# Side-chain swaps in a nanobody against a bacterial DUF4258 protein

The starting design was a nanobody lying across strands and loops of a bacterial DUF4258 domain-containing protein. All structures and binding effects described here came from computation, not measurement. Numbering is sequential along each chain.

Target: MKIQYSKHALAKIEERKIDKTLIERVLINAELTFYDIVNRTFVGISKVKIQEFETNLVVVYTKSEENFKIVTVYPCKNIEKEIKAKEKNRWIRI

Starting nanobody: QVQLQESGGGLVQAGDSLRLSCTTSGSIGSFYLMGWFRQAPGEEREFGASILRSGRANYADSVKGRFTISRDNAKNTVYLQMNSLKAEDTAVYYCAALEQDPDTGELRDFYWGQGTQVTVSS

Predicted structure:
Amino acid sequence: MKIQYSKHALAKIEERKIDKTLIERVLINAELTFYDIVNRTFVGISKVKIQEFETNLVVVYTKSEENFKIVTVYPCKNIEKEIKAKEKNRWIRI
Amino acid sequence: QVQLQESGGGLVQAGDSLRLSCTTSGSIGSFYLMGWFRQAPGEEREFGASILRSGRANYADSVKGRFTISRDNAKNTVYLQMNSLKAEDTAVYYCAALEQDPDTGELRDFYWGQGTQVTVSS
């Protein structure tokens, strides 16, 4: 498994002090996975702990065979609201 | 060059049932997911239902319990059975498909059909 990070993803990781092992865990075994039909990306979501906050980590990535490219990452506290908004016409649950 | 052809739309009364079909030009097995979206006049296109190659189905809350998505691999067709139709179900219904590369497993293009009109009068 090879993981590449976009410049944007690296900046978000540094800014939010996200442990890359959390990102890898989401790639392997997300609690929820969607496909974003606008961006043509996967969206993996799992509950995590970042800097003593329990939150949801959203990992946006593309995949080809065993090669992953992380496009962006972000914490999302109210993941249910995010999913409801995005599932209307953008995120397809997979 | 995937083509999706919807059929089965029409004018019905509230409470009626209607079955939509979507036939693919290629093997349905090349699609990771197929589904139905709908667009009412002046609205954004919105998710209705989807079915994975595995057979797992998902539905928008507004249609859950009334609509059933299914597939027939031998006919390269996905169906949407719409029961207990309501005026708010009036829309153009679009078939959609997400292609998967059989060699790499990479998800490729997302295809749309041309749409079929469903009109539910009260």

The binder's Tyr32, Leu33, Phe37, Leu52, Asn58 and Phe110 surrounded the target's C-terminal Ile92, Arg93 and Ile94. Framework residues Glu44, Glu46 and Phe47 met target Lys88 and Asn89, while CDR3 reached target Tyr35, Ile37, Arg40, Phe42, Ser64 and Glu65. Each step made swaps in the best design so far and was compared with it.

## Step 1: leucine 33 to arginine, asparagine 58 to aspartate

Applied to this binder, these swaps were predicted to be highly detrimental to binding. Leu33 had rested against target Ile92, and Asn58 against target Arg93, but the variant could not be placed reliably. A charge beside the nonpolar isoleucine may have been costly.

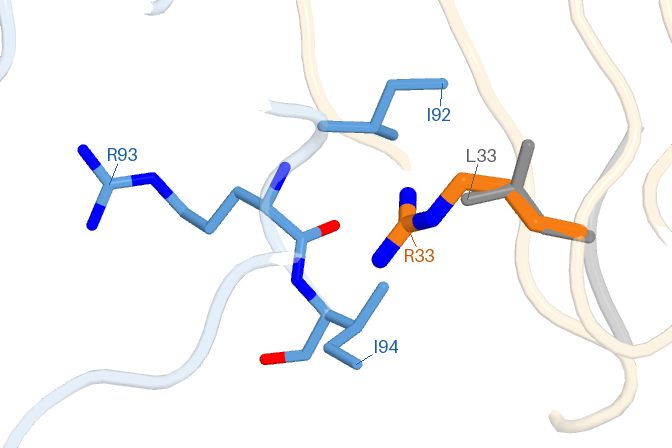
Leucine 33 to arginine is overlaid on the earlier pose near target Ile92, Arg93 and Ile94, with the old side chain gray, the new orange and target residues blue. The close-ups each come from a single predicted structure, whose polar contacts are dashed; the text goes by what most predictions agree on, which may be fewer bonds.

## Step 2: leucine 33 to isoleucine, asparagine 58 to lysine

Predicted binding, given this pair, dropped sharply, and again no dependable pose emerged. Isoleucine kept position 33 nonpolar, whereas lysine brought a positive charge toward target Arg93, making repulsion one possible cause.

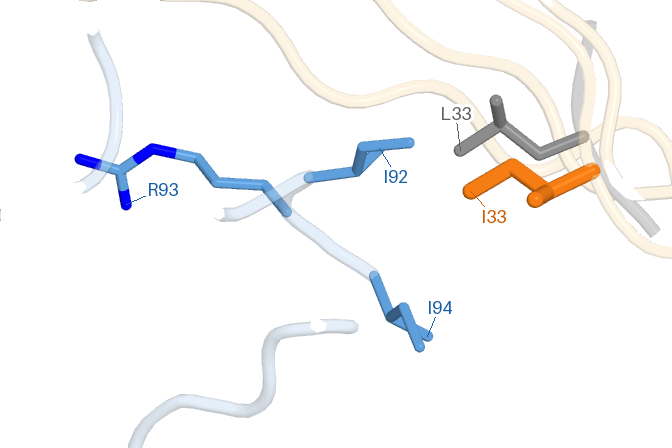
Leucine 33 to isoleucine is shown with target Ile92, Arg93 and Ile94.

## Step 3: serine 50 to phenylalanine, arginine 56 to leucine

The short version: likely much worse binding. Ser50 had grazed target Ile92, and Arg56 had hydrogen-bonded to the backbone of target Ile94. Leucine's side chain cannot make that bond, and phenylalanine may have crowded the site, although the uncertain pose left both explanations open.

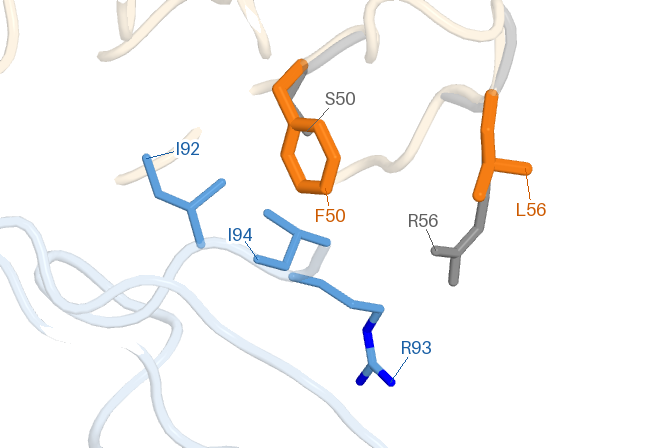
Serine 50 to phenylalanine and arginine 56 to leucine are overlaid on the earlier pose near target Ile92, Arg93 and Ile94.

## Step 4: arginine 108 to valine, phenylalanine 110 to valine

These swaps were predicted to be detrimental. Position 108 exchanged a glancing contact with target Tyr35 for a backbone hydrogen bond to target Arg40. The smaller Val110 kept target Ile37 but touched Arg40 in place of Ile92. Packing against target Lys88 and Glu65 was also lost.

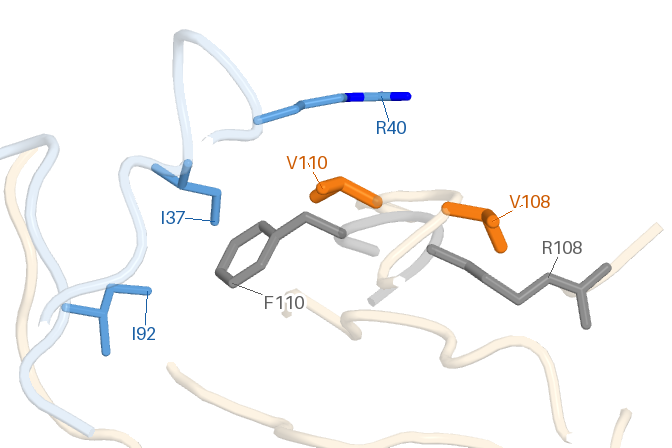
Arginine 108 to valine and phenylalanine 110 to valine are shown with target Ile37, Arg40 and Ile92.

## Step 5: leucine 98 to phenylalanine, arginine 108 to phenylalanine

Modelled binding dropped. Phe98 lay against target Tyr35 as leucine had, Phe108 only brushed target Arg40, and the binder's Glu106 left target Ser64. The added rings apparently found no useful new packing.

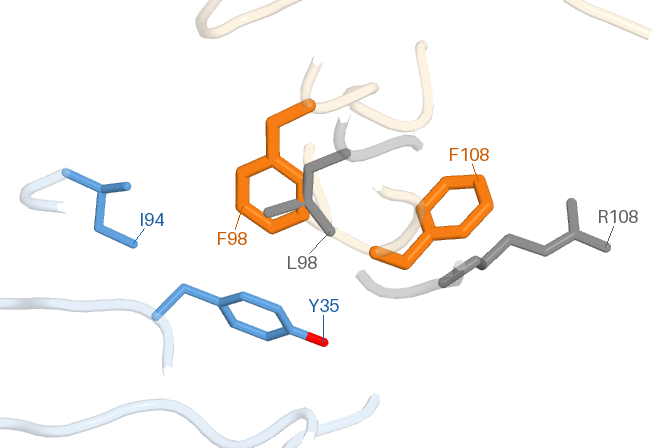
Leucine 98 to phenylalanine and arginine 108 to phenylalanine are shown with target Tyr35 and Ile94.

## Step 6: asparagine 58 to tyrosine, leucine 107 to isoleucine

In short, binding was likely better, and this became the best design so far. Both positions kept their partners: target Arg93 for Tyr58, and target Tyr35 and Phe42 for Ile107. A ring offers arginine a broad surface, and isoleucine may have fitted the aromatic patch more snugly, but neither swap was tested alone. The gain came despite Arg56 losing its hydrogen bond to target Ile94.

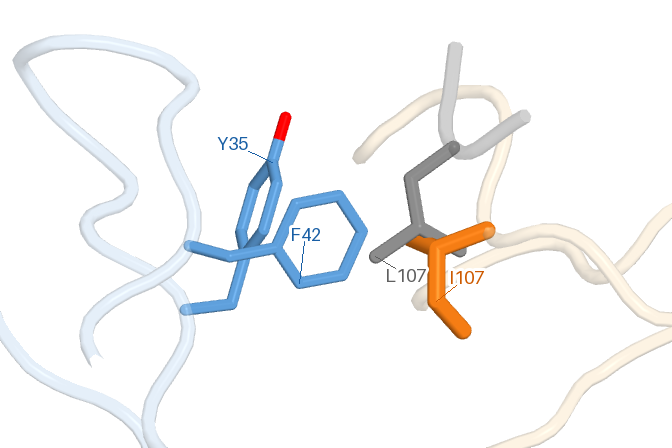
Leucine 107 to isoleucine is shown with target Tyr35 and Phe42.

## Step 7: tyrosine 32 to alanine, leucine 33 to isoleucine

This pair was predicted to be neutral and was not kept. Ala32 lost target Ile94, while Ile33 reached both Ile92 and Ile94, perhaps compensating. Tolerance of Ile33 here cast suspicion on Lys58 in step 2.

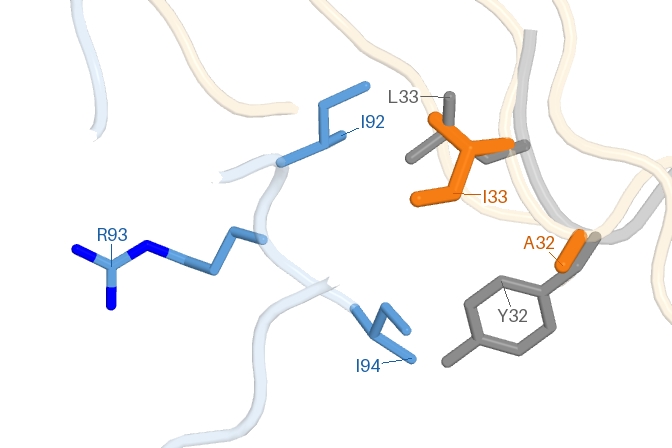
Tyrosine 32 to alanine and leucine 33 to isoleucine are shown with target Ile92, Arg93 and Ile94.

## Step 8: alanine 57 to threonine, aspartate 109 to glycine

Predicted binding rose, and both swaps were carried forward. Asp109, originally salt-bridged to target Arg40, by then only skimmed it, and neither new residue held a steady contact. The binder's Thr104 regained a backbone hydrogen bond with target Glu65, so glycine may have let CDR3 settle differently.

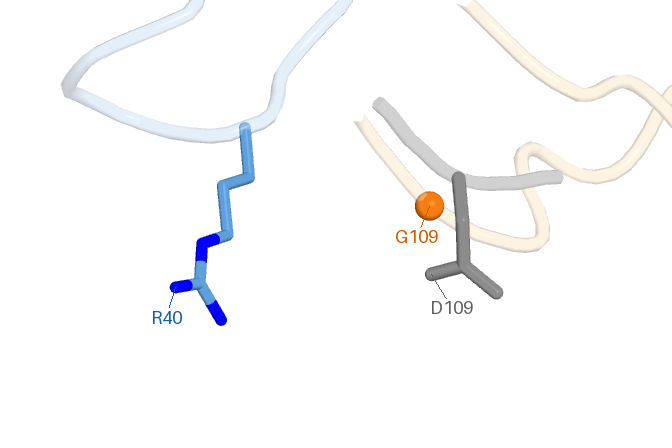
Aspartate 109 to glycine is shown with target Arg40.

## Step 9: glycine 29 to leucine, tyrosine 32 to leucine

The likely result was worse binding. The binder took a different pose, with position 32 moving from target Ile94 to Ile92. Position 29 made no lasting contact before or after, so any effect there was presumably indirect.

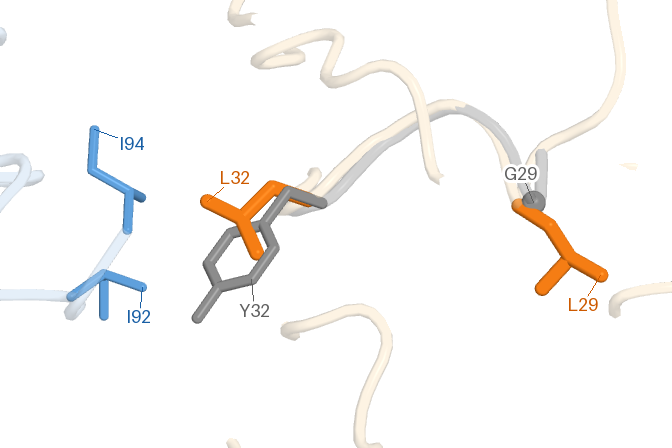
Glycine 29 to leucine and tyrosine 32 to leucine are shown on superposed binders with target Ile92 and Ile94.

## Step 10: tyrosine 58 to leucine, leucine 98 to proline

These swaps were predicted to be highly detrimental, leaving no trustworthy pose. They removed the ring against target Arg93 and the leucine against target Tyr35. Proline may also have distorted the base of CDR3.

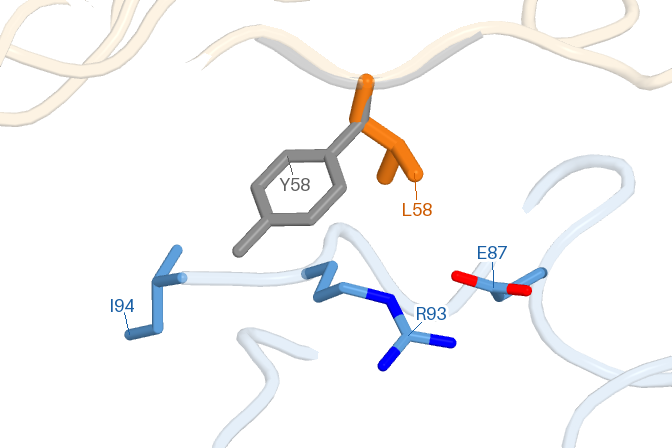
Tyrosine 58 to leucine is overlaid on the earlier pose near target Glu87, Arg93 and Ile94.

## Step 11: leucine 52 to tyrosine, glutamate 106 to histidine

Computed binding dropped. Tyr52 left target Ile94 to lie against Arg93 and hydrogen-bond to its backbone, while His106 left target Ser64 and merely grazed Lys63. Tyr58 gained a hydrogen bond to target Glu87, but Phe37 lost target Ile37 and Phe110 lost target Ile92. The new polar contacts apparently did not offset these losses.

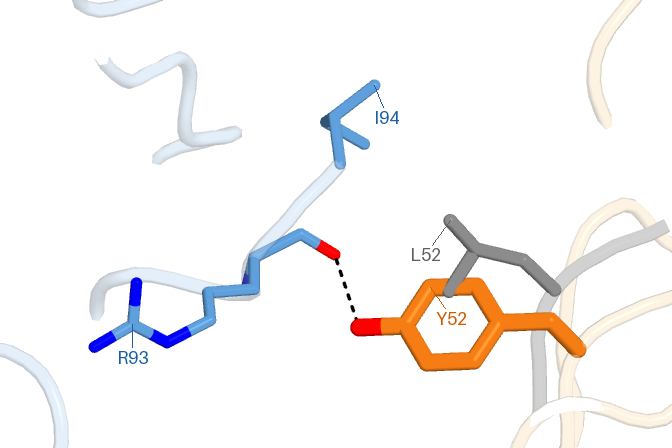
Leucine 52 to tyrosine is shown with target Arg93 and Ile94.

## Step 12: tyrosine 32 to phenylalanine, proline 102 to leucine

The short version: likely no change, so neither swap was kept. Phe32 still leaned on target Ile94, suggesting that the hydroxyl was dispensable. Position 102 had no steady partner in either form.

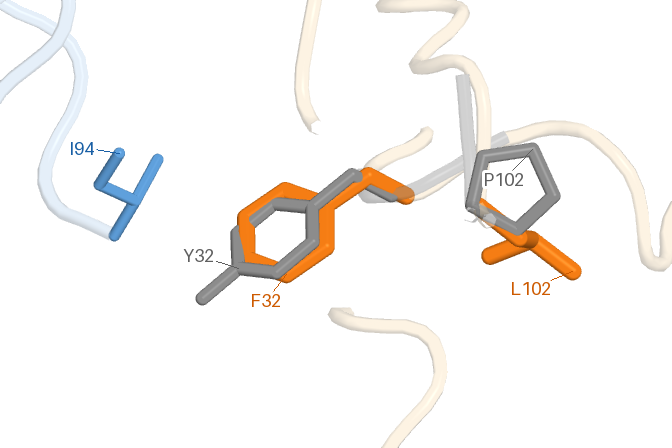
Tyrosine 32 to phenylalanine and proline 102 to leucine are shown with target Ile94.

## Step 13: tyrosine 32 to serine, glutamate 106 to proline

This pair was predicted to be neutral and was set aside. Ser32 lost target Ile94, and Pro106 traded target Ser64 for faint contacts with Lys63 and Glu65. Thr104 left target Glu65 and formed a backbone hydrogen bond to Lys63, suggesting some freedom at this edge.

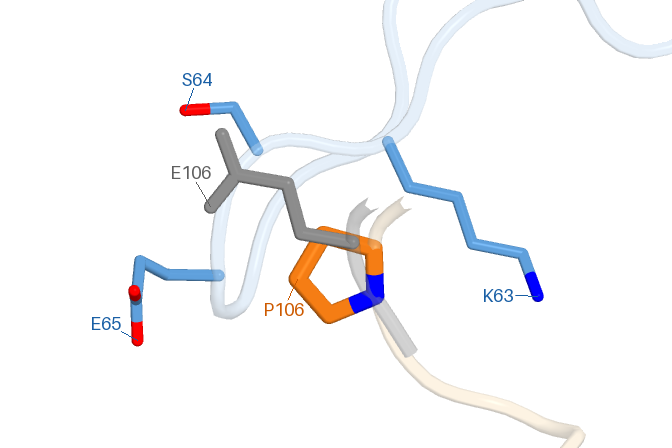
Glutamate 106 to proline is shown with target Lys63, Ser64 and Glu65.

## Step 14: isoleucine 107 to arginine, phenylalanine 110 to leucine

Predicted binding dropped steeply. Position 107 left target Tyr35 and Phe42 and placed a positive charge near target Arg40, probably an unfavorable exchange. The pose shifted, Leu110 met target Tyr35 and Ile37 but not Ile92, and Thr104 lost target Glu65.

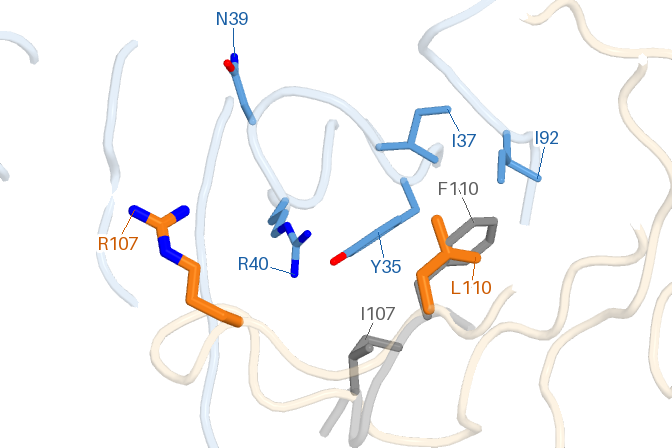
Isoleucine 107 to arginine and phenylalanine 110 to leucine are shown on superposed binders with target Tyr35, Ile37, Arg40 and Ile92.

## Step 15: phenylalanine 31 to isoleucine, aspartate 103 to arginine

Binding was likely better, making this the best design so far. Neither position touched the target steadily before or after, and Phe37 lost target Ile37 while Phe110 lost target Ile92. The contacts did not explain the gain.

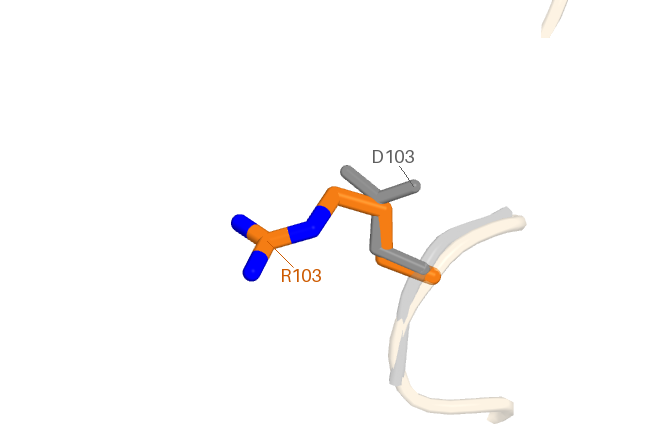
Aspartate 103 to arginine is shown, with no target residue close enough to draw.

## Step 16: tyrosine 32 to leucine, phenylalanine 110 to threonine

These swaps were predicted to be neutral and were not retained. Leu32 kept the contact with target Ile94. Thr110 only brushed target Ile37, and Trp112 lost it, suggesting that this packing was not essential here.

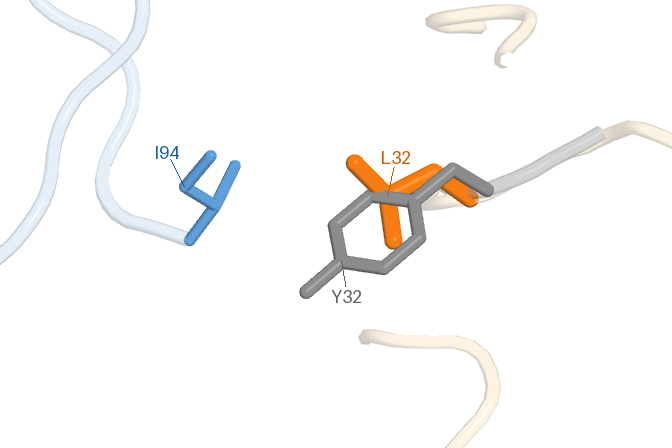
Tyrosine 32 to leucine is shown with target Ile94.

## Step 17: tyrosine 32 to leucine, arginine 108 to lysine

Modelled binding fell sharply. The pose changed, and position 32 left target Ile94 for a slight contact with Ile92. Position 108 kept its charge and still lacked a steady partner. Since Leu32 had just been tolerated, the cause remained unclear.

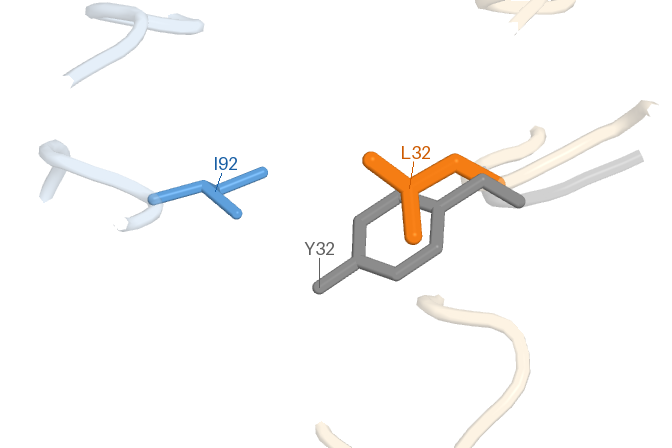
Tyrosine 32 to leucine is shown on superposed binders with target Ile92.

## Step 18: tyrosine 58 to arginine, phenylalanine 110 to leucine

In brief, binding was likely much worse. Arg58 formed a salt bridge with target Glu87 but lay against the like-charged target Arg93, which may have outweighed it. Leu110 kept target Ile37 and Phe37 regained it, while Thr104 lost its hydrogen bond to target Glu65.

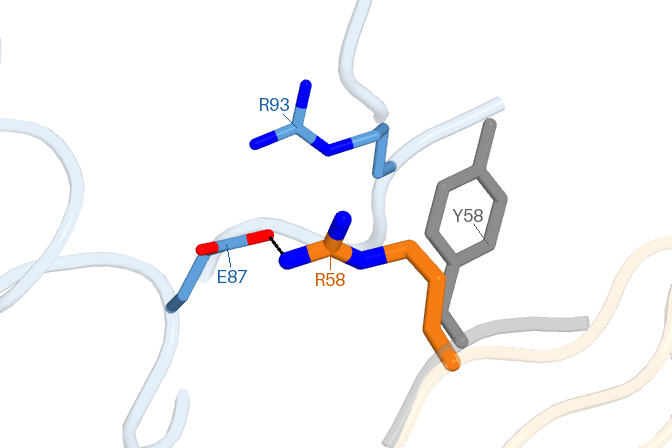
Tyrosine 58 to arginine is shown with target Glu87 and Arg93.

## Step 19: tyrosine 32 to leucine, tyrosine 58 to phenylalanine

This pair was predicted to be highly detrimental. In a different pose, Phe58 left target Arg93 for Ile37, Lys88, Asn89 and Ile92, and Leu32 sat on target Ile92 instead of Ile94. The missing hydroxyl at 58 could not be singled out, because other Leu32 variants had also moved.

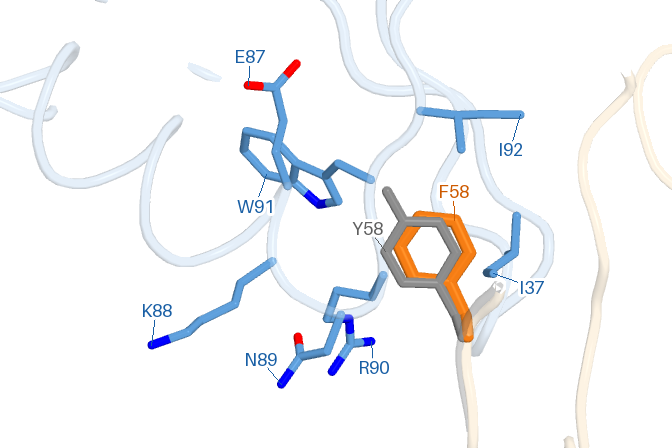
Tyrosine 58 to phenylalanine is shown on superposed binders with target residues including Ile37, Lys88, Asn89 and Ile92.

## The final design

The best design overall came from step 15 and carried Ile31, Thr57, Tyr58, Arg103, Ile107 and Gly109. It was predicted to bind far better than the start, with a confidently modelled interface.

Final nanobody: QVQLQESGGGLVQAGDSLRLSCTTSGSIGSIYLMGWFRQAPGEEREFGASILRSGRTYYADSVKGRFTISRDNAKNTVYLQMNSLKAEDTAVYYCAALEQDPRTGEIRGFYWGQGTQVTVSS

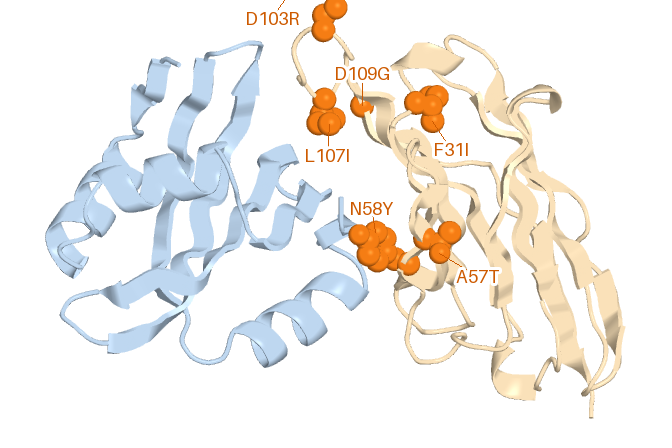
The final complex is shown with the target pale blue, the binder pale orange and side chains differing from the start as orange spheres.

## What this target wants from a binder

The predictions favored nonpolar side chains on the target's nonpolar patches: binder positions 33 and 37 on Ile92, Leu52 on Ile94, and Leu98 and Ile107 on Tyr35, with Ile107 also covering Phe42. They favored tyrosine at binder position 58 against target Arg93, as every variant replacing it scored far worse. The binder's Glu44 and Phe47 supplied hydrogen bonds to target Asn89 and Lys88, and Thr104 one to target Glu65.

Binder positions 32, 106 and 110 tolerated some replacements, although Leu32 often accompanied a changed pose and both Leu110 variants fared poorly. The predictions disfavored positive charge at 58 or 107, near target Arg93 and Arg40, as well as arginine at 33 and proline at 98. Because all swaps came in pairs, these preferences remained inferences.